Target, the DUF6998 domain-containing protein from Alphaproteobacteria (possibly one domain of it): MSDDNAFRVRQILAEVRRLAVEYKALTGKPLGVTGEVAEHLAAEILGLDLADARSPGFDAIRTRDGRRERIQIKGRVIPRRNGASQRVGTIKRDAECDAVVLVLMDPDTFDALEIWEADMDAVRQRLAQPGSKARARGSLGVSEFRALAERIYP

Starting binder, a 68-residue minibinder: HPIPEIIRQFFSLVVELARNGNPDLAREVFKIAFDDDDDDPEDVEEMFEVFKKNPGDNAEKFLKFFAQ

Predicted starting complex, target first:
Amino acid sequence: MSDDNAFRVRQILAEVRRLAVEYKALTGKPLGVTGEVAEHLAAEILGLDLADARSPGFDAIRTRDGRRERIQIKGRVIPRRNGASQRVGTIKRDAECDAVVLVLMDPDTFDALEIWEADMDAVRQRLAQPGSKARARGSLGVSEFRALAERIYP
Amino acid sequence: HPIPEIIRQFFSLVVELARNGNPDLAREVFKIAFDDDDDDPEDVEEMFEVFKKNPGDNAEKFLKFFAQ
């Protein structure tokens, strides 16, 4: 590696760190492109209003029948490999939201393949069941989430 | 808006690393973009294997969702 290439690599890494720090300052989270894409897909497909990045406990608002519903949005790519068990990212059980939406995306294109919605009360009830460290952390399996949810796209 | 700009700048840097003969480093930096708990590491590795075949075009697949 030449001295000029090594210098440019160091510059790039410094910028990568700056961008990750900036993102965390805005969102409170590590950089998460999958989550950001899922929010935009859900908003476009379902007609949601995206909330501010630091909104307490929800990612979007859905207005339906004169009511404003607060939506927490989770995203996952569907794995190419069979047999892998997938988990939904941590759900904030103490969040003031009405529903959780799961966007399942194509691993190559990131287009939405399926969208599922569960009532937050049903999600909280399942997370509160004892006997799983994963549930205690706010984590459900994708299959487990589907069992609580309805497919709303396509 | 700052989040789409952060994502755009981030992928610009990954593309530069991949094009300038730094594929192992490009892989590690790419994985940082998926550092939330929304992805399994094995799936991110597979996404990078596809990404590296045409980094510029594949970066645009993520950026299309943030176009205004």

The site on the target is largely helical. One helix offers a greasy stripe, Ile12, Leu13, Val16 and Leu19, edged by charged residues such as Arg8, Glu15, Arg18 and Glu22. A second runs from Val33 to Leu41. Around them lie the loop Pro30 to Gly32, a strand with Arg76 and Val77, and a loop with Phe110 and Asp111.

The starting binder lays its helix 1 (Ile3, Ile6, Phe10, Leu13, Leu17) along the first target helix. An acidic loop, residues 35 to 40, meets the target's Pro30 to Thr34 stretch and Arg76. Helix 4 brings Phe62, Phe65 and Phe66 to the second target helix and Phe110.

Everything said here about structure or binding is computed by a model; nothing has been measured. Each variant is compared with the parent, the best design so far. In the questions, the numbered residues belong to the binder.

## Variant 1: positions 10 and 13

Q: What happens with leucine in place of Phe10 and arginine in place of Leu13, both on helix 1?

A: The pair is predicted to be strongly deleterious, and the parent is kept. In the parent, Phe10 lies against the target's Val16, Leu19 and Leu31, while Leu13 covers Ile12 and Glu15. The model finds no trustworthy placement for the variant, so its new contacts cannot be read. One inference is that leucine, smaller and not aromatic, fills the Phe10 pocket less well.

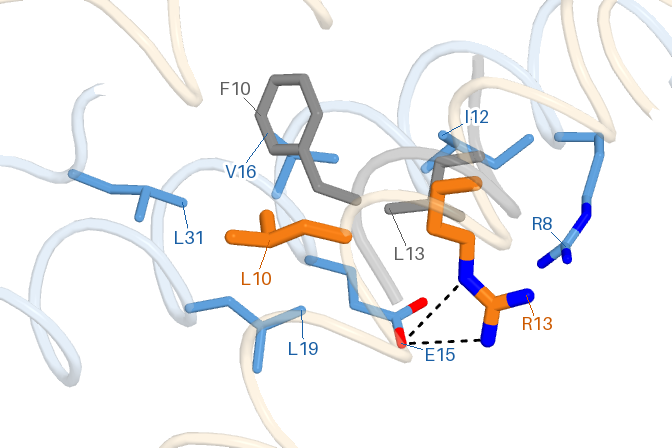
Leucine in place of Phe10 and arginine in place of Leu13, with old side chains in gray, new ones in orange, and the target's Arg8, Ile12, Glu15, Val16, Leu19 and Leu31 in blue. Each close-up shows one of several predicted models, with close polar atoms joined by dashes; the text counts only contacts that most of the models share.

## Variant 2: positions 29 and 64

Q: How does the design respond to tyrosine in place of Val29 on helix 2 and isoleucine in place of Lys64 on helix 4?

A: This variant ranks far lower, so the parent stays. Val29 sits against the target's Val16, and Lys64 forms a salt bridge with Asp111. With both substitutions the predicted pose is no longer reliable. Tyrosine is much bulkier than valine, and crowding beside Val16 is a plausible reason, though the pair is not separated here.

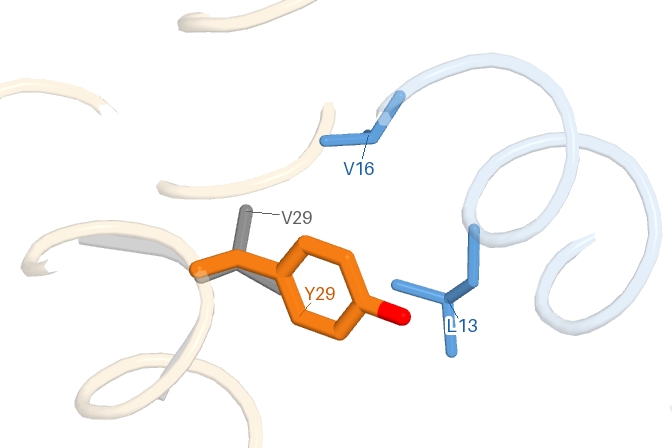
Tyrosine in place of Val29, near the target's Leu13 and Val16.

## Variant 3: positions 10 and 22

Q: What is the effect of leucine in place of Phe10, now joined by glutamine in place of Asn22 in the loop after helix 1?

A: It is predicted to impair binding severely; the parent is unchanged. Leu10 still touches the target's Val16 and Leu31 but loses Leu19. Residue 22 has only slight contact with the target before and after. Ile32 gains packing on Val16, and Met47 on Val77, without rescuing the variant. The smaller side chain at position 10 is the likelier weakness, by inference.

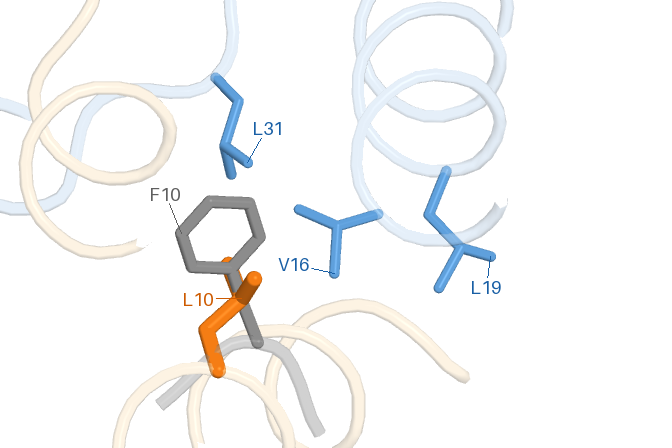
Leucine in place of Phe10, with the target's Val16, Leu19 and Leu31.

## Variant 4: positions 13 and 38

Q: What if methionine stands in place of Leu13 on helix 1 and phenylalanine in place of Asp38 in the acidic loop?

A: The combination is expected to reduce affinity greatly, and the parent carries on. Met13 actually reaches more of the target, adding Val16 and Leu19 to Ile12 and Glu15. Phe38 keeps its backbone hydrogen bond to Arg76 but trades Thr34 for Gly89. Elsewhere, Glu42 and Glu46 lose their salt bridges with Arg81, and Asp35 loses its backbone hydrogen bond with Leu31. A large aromatic ring may suit this polar loop poorly.

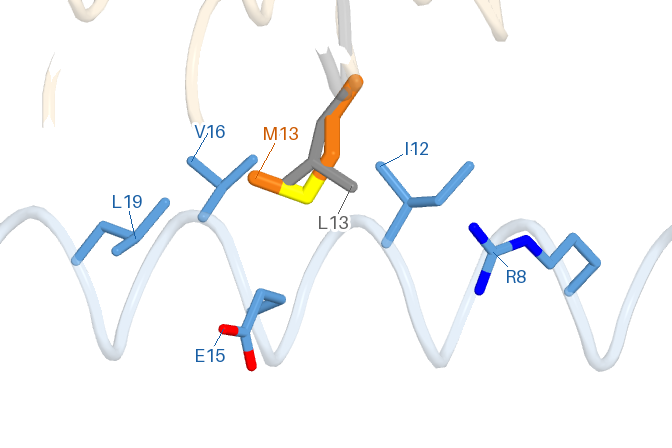
Methionine in place of Leu13, with the target's Arg8, Ile12, Glu15, Val16 and Leu19.

## Variant 5: positions 38 and 39

Q: Can the acidic loop take glutamine in place of Asp38 and serine in place of Asp39?

A: This variant ranks lower than the parent, which is retained. Gln38 keeps its packing on the target's Thr34 and its backbone hydrogen bond to Arg76, and gains contact with Gly75, including a hydrogen bond to that residue's backbone. Ser39 keeps the hydrogen bond to Thr34 but no longer packs on it. These contacts do not explain the drop.

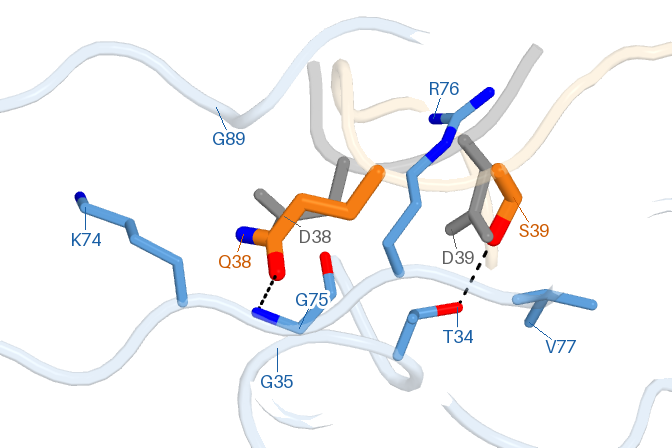
Glutamine in place of Asp38 and serine in place of Asp39, with the target's Thr34, Gly35, Lys74, Gly75, Arg76, Val77 and Gly89.

## Variant 6: positions 36 and 46

Q: What follows from glycine in place of Asp36 in the loop and asparagine in place of Glu46 on helix 3?

A: The pair is predicted to be beneficial, and both substitutions enter the new parent. Gly36 keeps the backbone hydrogen bond with the target's Leu31, though it gives up packing on Gly32. Asn46 loses the salt bridge with Arg81 and makes no lasting contact. Meanwhile the neighboring Asp37 moves onto Gly32 and hydrogen-bonds to the backbone of Val33 and Thr34. The small glycine may make room for this, but the two substitutions share the credit.

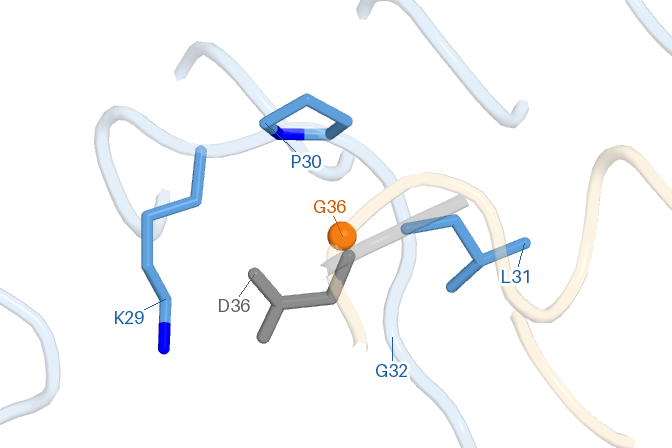
Glycine in place of Asp36, beside the target's Lys29, Pro30, Leu31 and Gly32.

## Variant 7: positions 47 and 61

Q: How does the new parent fare with leucine in place of Met47 on helix 3 and isoleucine in place of Lys61 on helix 4?

A: The double substitution is predicted to destabilize the complex strongly, so the parent holds. Met47 packs on the target's Val77, Pro107 and Phe110, whereas Lys61 only grazes Thr109. The variant's pose is too uncertain to interpret. Leucine is shorter than methionine and may not span the same three residues, but that remains an inference.

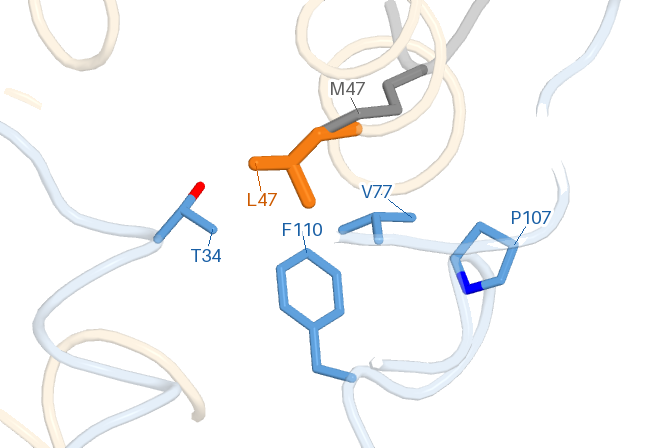
Leucine in place of Met47, with the target's Thr34, Val77, Pro107 and Phe110.

## Variant 8: positions 29 and 61

Q: What does alanine in place of Val29 do, together with isoleucine in place of Lys61?

A: The outcome is predicted to be neutral; the parent is not replaced. Ala29 still packs on the target's Val16, and Ile61 now rests on Thr109. Along helix 1, Ile3 exchanges Glu36 for Leu26 and Thr27, while Ile7 exchanges Val33 for Tyr23. A small side chain seems acceptable beside Val16, where the bulky tyrosine of variant 2 came with a heavy loss.

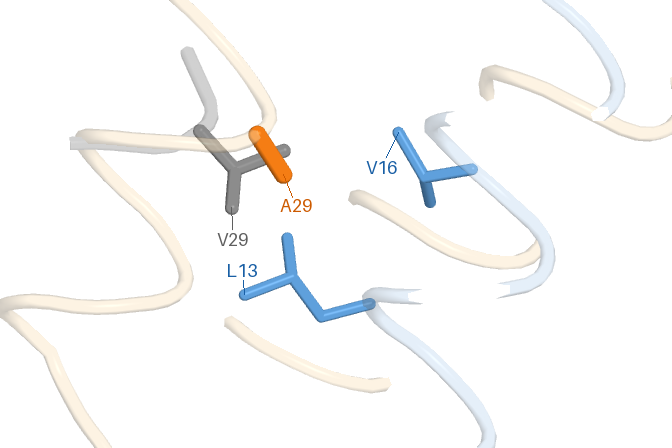
Alanine in place of Val29, near the target's Leu13 and Val16.

## Variant 9: positions 10 and 50

Q: What is the result of leucine in place of Phe10 with serine in place of Val50 on helix 3?

A: Binding is predicted to be much impaired, and the parent remains. Phe10 covers the target's Val16, Leu19 and Leu31; Val50 touches Asp108. No dependable pose emerges for the variant. The result fits the earlier idea that this pocket prefers the larger aromatic ring, although position 50 changes too.

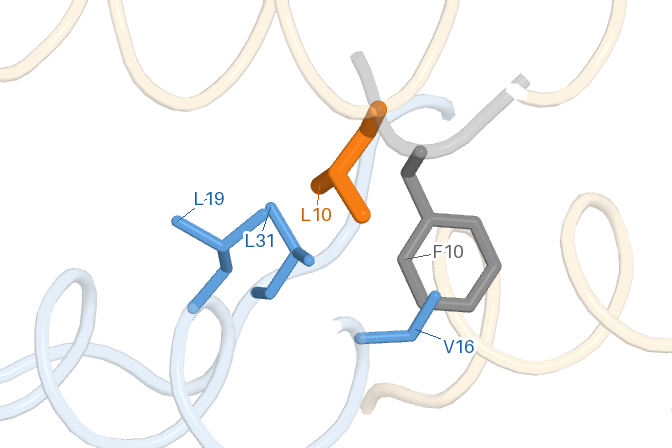
Leucine in place of Phe10, with the target's Val16, Leu19 and Leu31.

## Variant 10: positions 34 and 37

Q: How well are methionine in place of Phe34, at the end of helix 2, and asparagine in place of Asp37 tolerated?

A: Together they rank far lower than the parent, which stays in place. Phe34 packs on the target's Val33 and Phe110. Asp37 is a hub, hydrogen-bonding to Thr34 and to the backbone of Val33, Thr34 and Gly35. The model cannot place the variant with confidence. Losing the aromatic ring, the negative charge or both may be to blame.

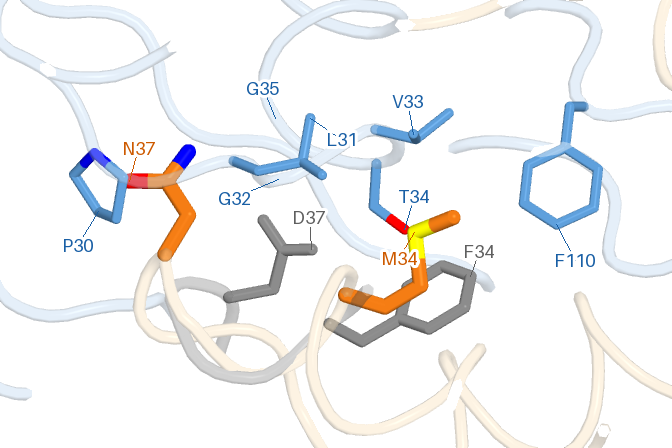
Methionine in place of Phe34 and asparagine in place of Asp37, with the target's Pro30, Leu31, Gly32, Val33, Thr34, Gly35 and Phe110.

## Variant 11: positions 39 and 65

Q: What changes with leucine in place of Asp39 and tyrosine in place of Phe65 on helix 4?

A: Little changes: the variant is predicted to be neutral, and the parent is kept. Leu39 still packs on the target's Val77 but loses its hydrogen bonds to Thr34 and to the backbone of Val77. Tyr65 stays on Val37 and Leu41, leaves Phe110, and gains a hydrogen bond to Asp111. Asp40 also loses its salt bridge with Arg76. The polar gain at position 65 may offset some of these losses.

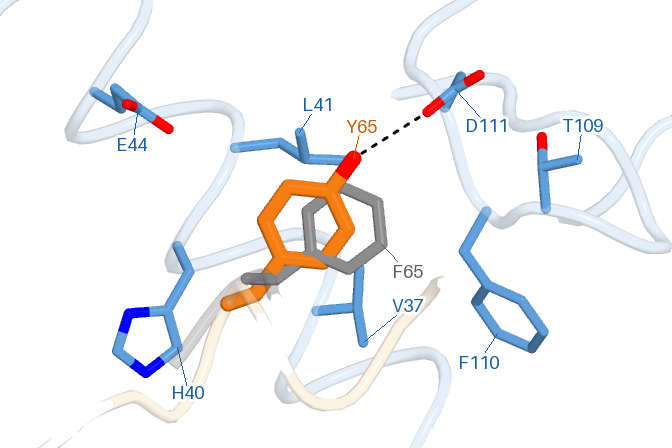
Tyrosine in place of Phe65, with the target's Val37, His40, Leu41, Glu44, Thr109, Phe110 and Asp111.

## Variant 12: positions 16 and 62

Q: What is the consequence of tyrosine in place of Glu16 on helix 1 and alanine in place of Phe62 on helix 4?

A: A large loss of affinity is expected, and the parent is unchanged. Glu16 forms a salt bridge with the target's Arg8 and packs on Ile12; Phe62 packs on Phe110. The variant has no reliable pose. Tyrosine cannot replace glutamate's negative charge, and alanine is far smaller than phenylalanine, so either substitution could plausibly contribute.

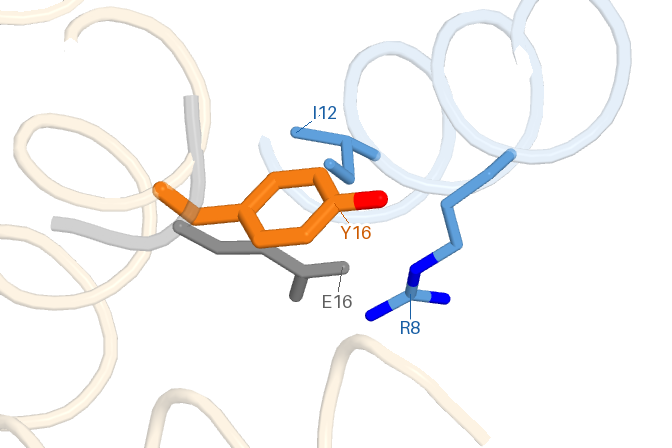
Tyrosine in place of Glu16, laid onto the parent's pose, with the target's Arg8 and Ile12.

## Variant 13: positions 9 and 35

Q: What do arginine in place of Gln9 on helix 1 and glutamate in place of Asp35 in the loop do?

A: This variant ranks higher and becomes the new parent, carrying both substitutions. Arg9 keeps the packing on the target's Leu19 and adds a salt bridge with Glu15, despite lying close to the like-charged Arg18. Glu35 keeps the backbone hydrogen bond with Leu31 and adds packing on Pro30. The new charge pairing may help, but the gain belongs to the pair.

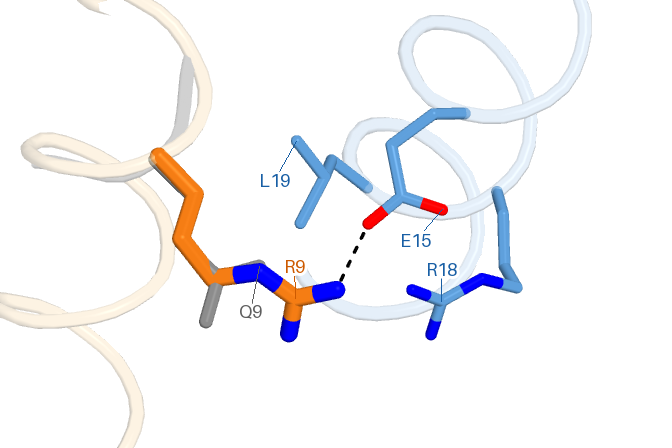
Arginine in place of Gln9, with the target's Glu15, Arg18 and Leu19.

## Variant 14: positions 3 and 25

Q: Does it matter if valine stands in place of Ile3 on helix 1 and threonine in place of Leu25 on helix 2?

A: Not noticeably: the variant ranks level with the parent, which is retained. Val3 still packs on the target's Tyr23 and Glu36. Thr25 makes only light contact with Val9 and Leu13, where Leu25 packed on Leu13. Ile7 loses Val33, and Asp43 its salt bridge with Arg76. These contacts seem to carry little weight in the prediction.

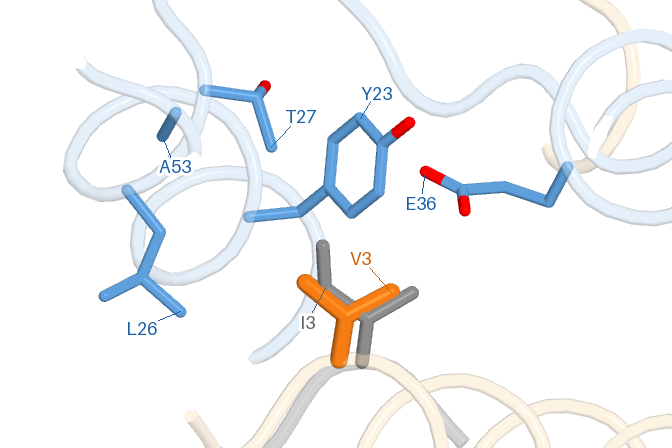
Valine in place of Ile3, with the target's Tyr23, Leu26, Thr27, Glu36 and Ala53.

## Variant 15: positions 50 and 65

Q: And serine in place of Val50 with tyrosine in place of Phe65?

A: The prediction is again neutral, with no change of parent. Residue 50 merely skims the target's Asp108 either way. Tyr65 keeps Val37 and Leu41 and swaps its packing on Phe110 for hydrogen bonds to that residue's backbone and to Asp111. Tyrosine retains the ring and adds a polar group, which may be why it is accepted here.

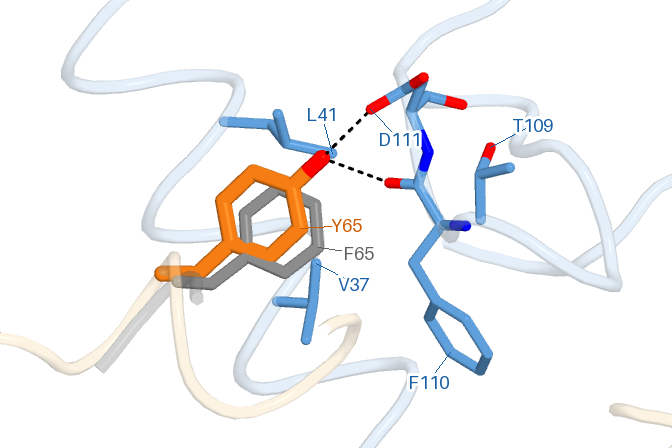
Tyrosine in place of Phe65, with the target's Val37, Leu41, Thr109, Phe110 and Asp111.

## Variant 16: positions 25 and 38

Q: What comes of phenylalanine in place of Leu25 and asparagine in place of Asp38?

A: The pair is predicted to be strongly deleterious, so the parent stands. Phe25 gains packing on the target's Met1 and Val9 while keeping Leu13. Asn38, however, loses Gly89 and finds no stable partner. Ile7 loses Val33, and Asp39 loses packing on Thr34 and a hydrogen bond to the backbone of Val77. The contacts do not show which substitution does the harm.

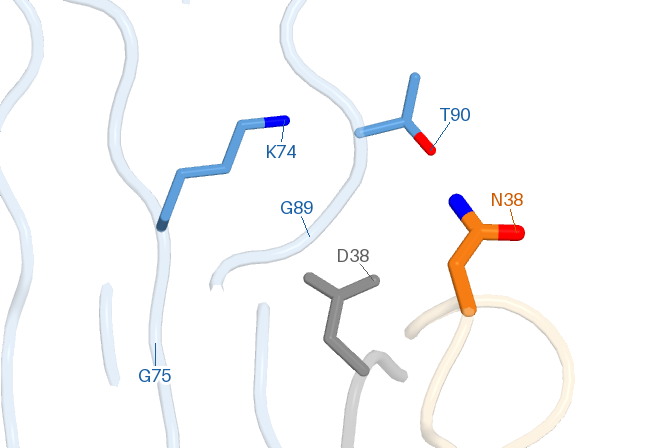
Asparagine in place of Asp38, with the target's Lys74, Gly75, Gly89 and Thr90.

## Variant 17: positions 13 and 50

Q: How does arginine in place of Leu13 behave when paired with serine in place of Val50?

A: It is predicted to be neutral, and the parent is kept. Arg13 still packs on the target's Ile12, Glu15 and Val16. It adds a salt bridge with Glu15 but sits near the like-charged Arg8; attraction and repulsion may roughly cancel. Since arginine is tolerated here, leucine at position 10 looks the likelier burden in variant 1.

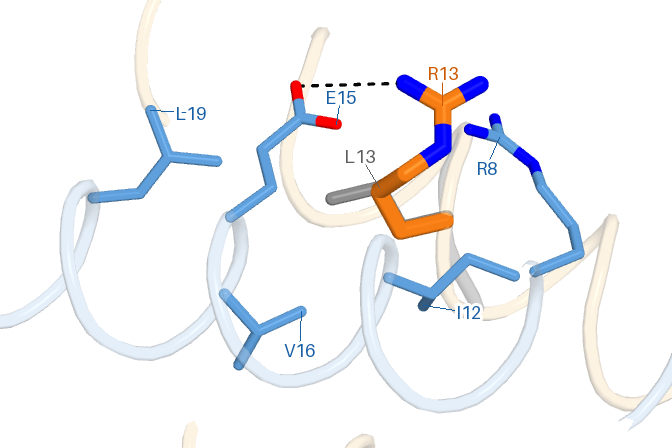
Arginine in place of Leu13, with the target's Arg8, Ile12, Glu15, Val16 and Leu19.

## Variant 18: positions 10 and 43

Q: What is the effect of leucine in place of Phe10 with glutamate in place of Asp43 on helix 3?

A: The variant ranks lower, and the parent remains. Leu10 touches the same target residues as Phe10: Val16, Leu19 and Leu31. Glu43 keeps Pro79 but loses the salt bridge with Arg76, which Asp39 picks up instead. The missing aromatic ring may count even where the list of neighbors is unchanged, though position 43 could contribute.

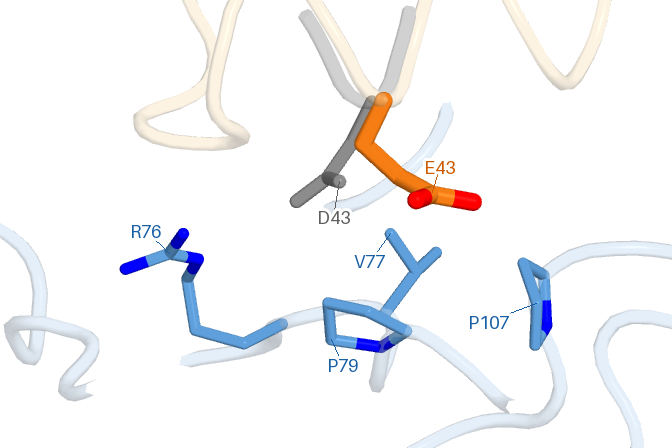
Glutamate in place of Asp43, with the target's Arg76, Val77, Pro79 and Pro107.

## Variant 19: positions 61 and 64

Q: What if helix 4 carries isoleucine in place of Lys61 and serine in place of Lys64?

A: The variant is predicted to be neutral, leaving the parent as it is. Ile61 packs on the target's Thr109, while Ser64 gives up the salt bridge with Asp111 and makes no lasting contact. That salt bridge therefore appears dispensable, or else the new packing compensates for it.

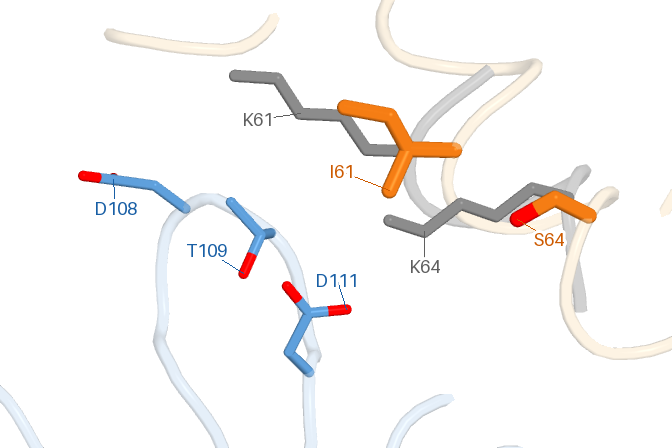
Isoleucine in place of Lys61 and serine in place of Lys64, with the target's Asp108, Thr109 and Asp111.

## The best design

The overall best is the parent from variant 13, with arginine at position 9, glutamate at 35, glycine at 36 and asparagine at 46. It ranks far higher than the starting design, and its predicted interface is confident.

Final binder: HPIPEIIRRFFSLVVELARNGNPDLAREVFKIAFEGDDDDPEDVENMFEVFKKNPGDNAEKFLKFFAQ

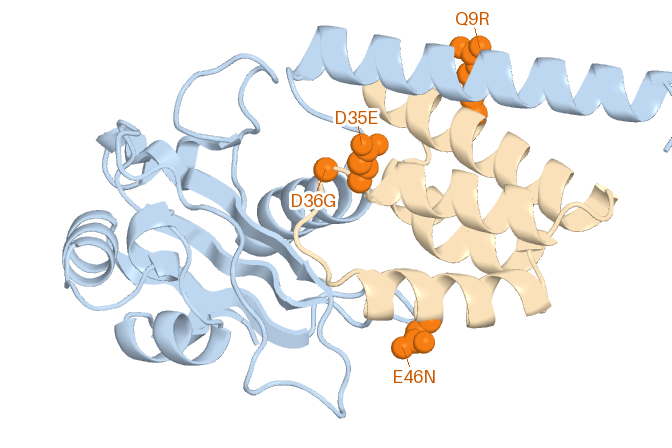
The whole final complex, with the target in pale blue, the binder in pale orange, and the side chains that differ from the start as orange spheres.

## What this target wants from a binder

The predictions favor a large aromatic side chain at position 10, set against the target's Val16, Leu19 and Leu31. Leucine there ranks lower in all four variants that carry it, though always with a partner. Phe34, Phe62 and Met47 gather around Phe110 and are best kept, with the caution that each was tested only in a pair. Position 65 accepts phenylalanine or tyrosine.

In the loop, the predictions favor aspartate at 37, where it meets Thr34 and the nearby backbone, and at 38, where phenylalanine, glutamine and asparagine all come with losses. Neither position was tested alone. Glycine at 36 and glutamate at 35 each belong to a favorable pair. On helix 1, arginine at 9 can pair with Glu15, and glutamate at 16 can pair with Arg8.

Other places look forgiving: valine at 3, threonine at 25, alanine at 29, arginine at 13 and serine at 50 or 64 all appear in neutral variants. What the predictions advise against is shrinking the aromatic contacts, adding bulk beside Val16 at position 29, or giving up the acidic character of positions 37 and 38.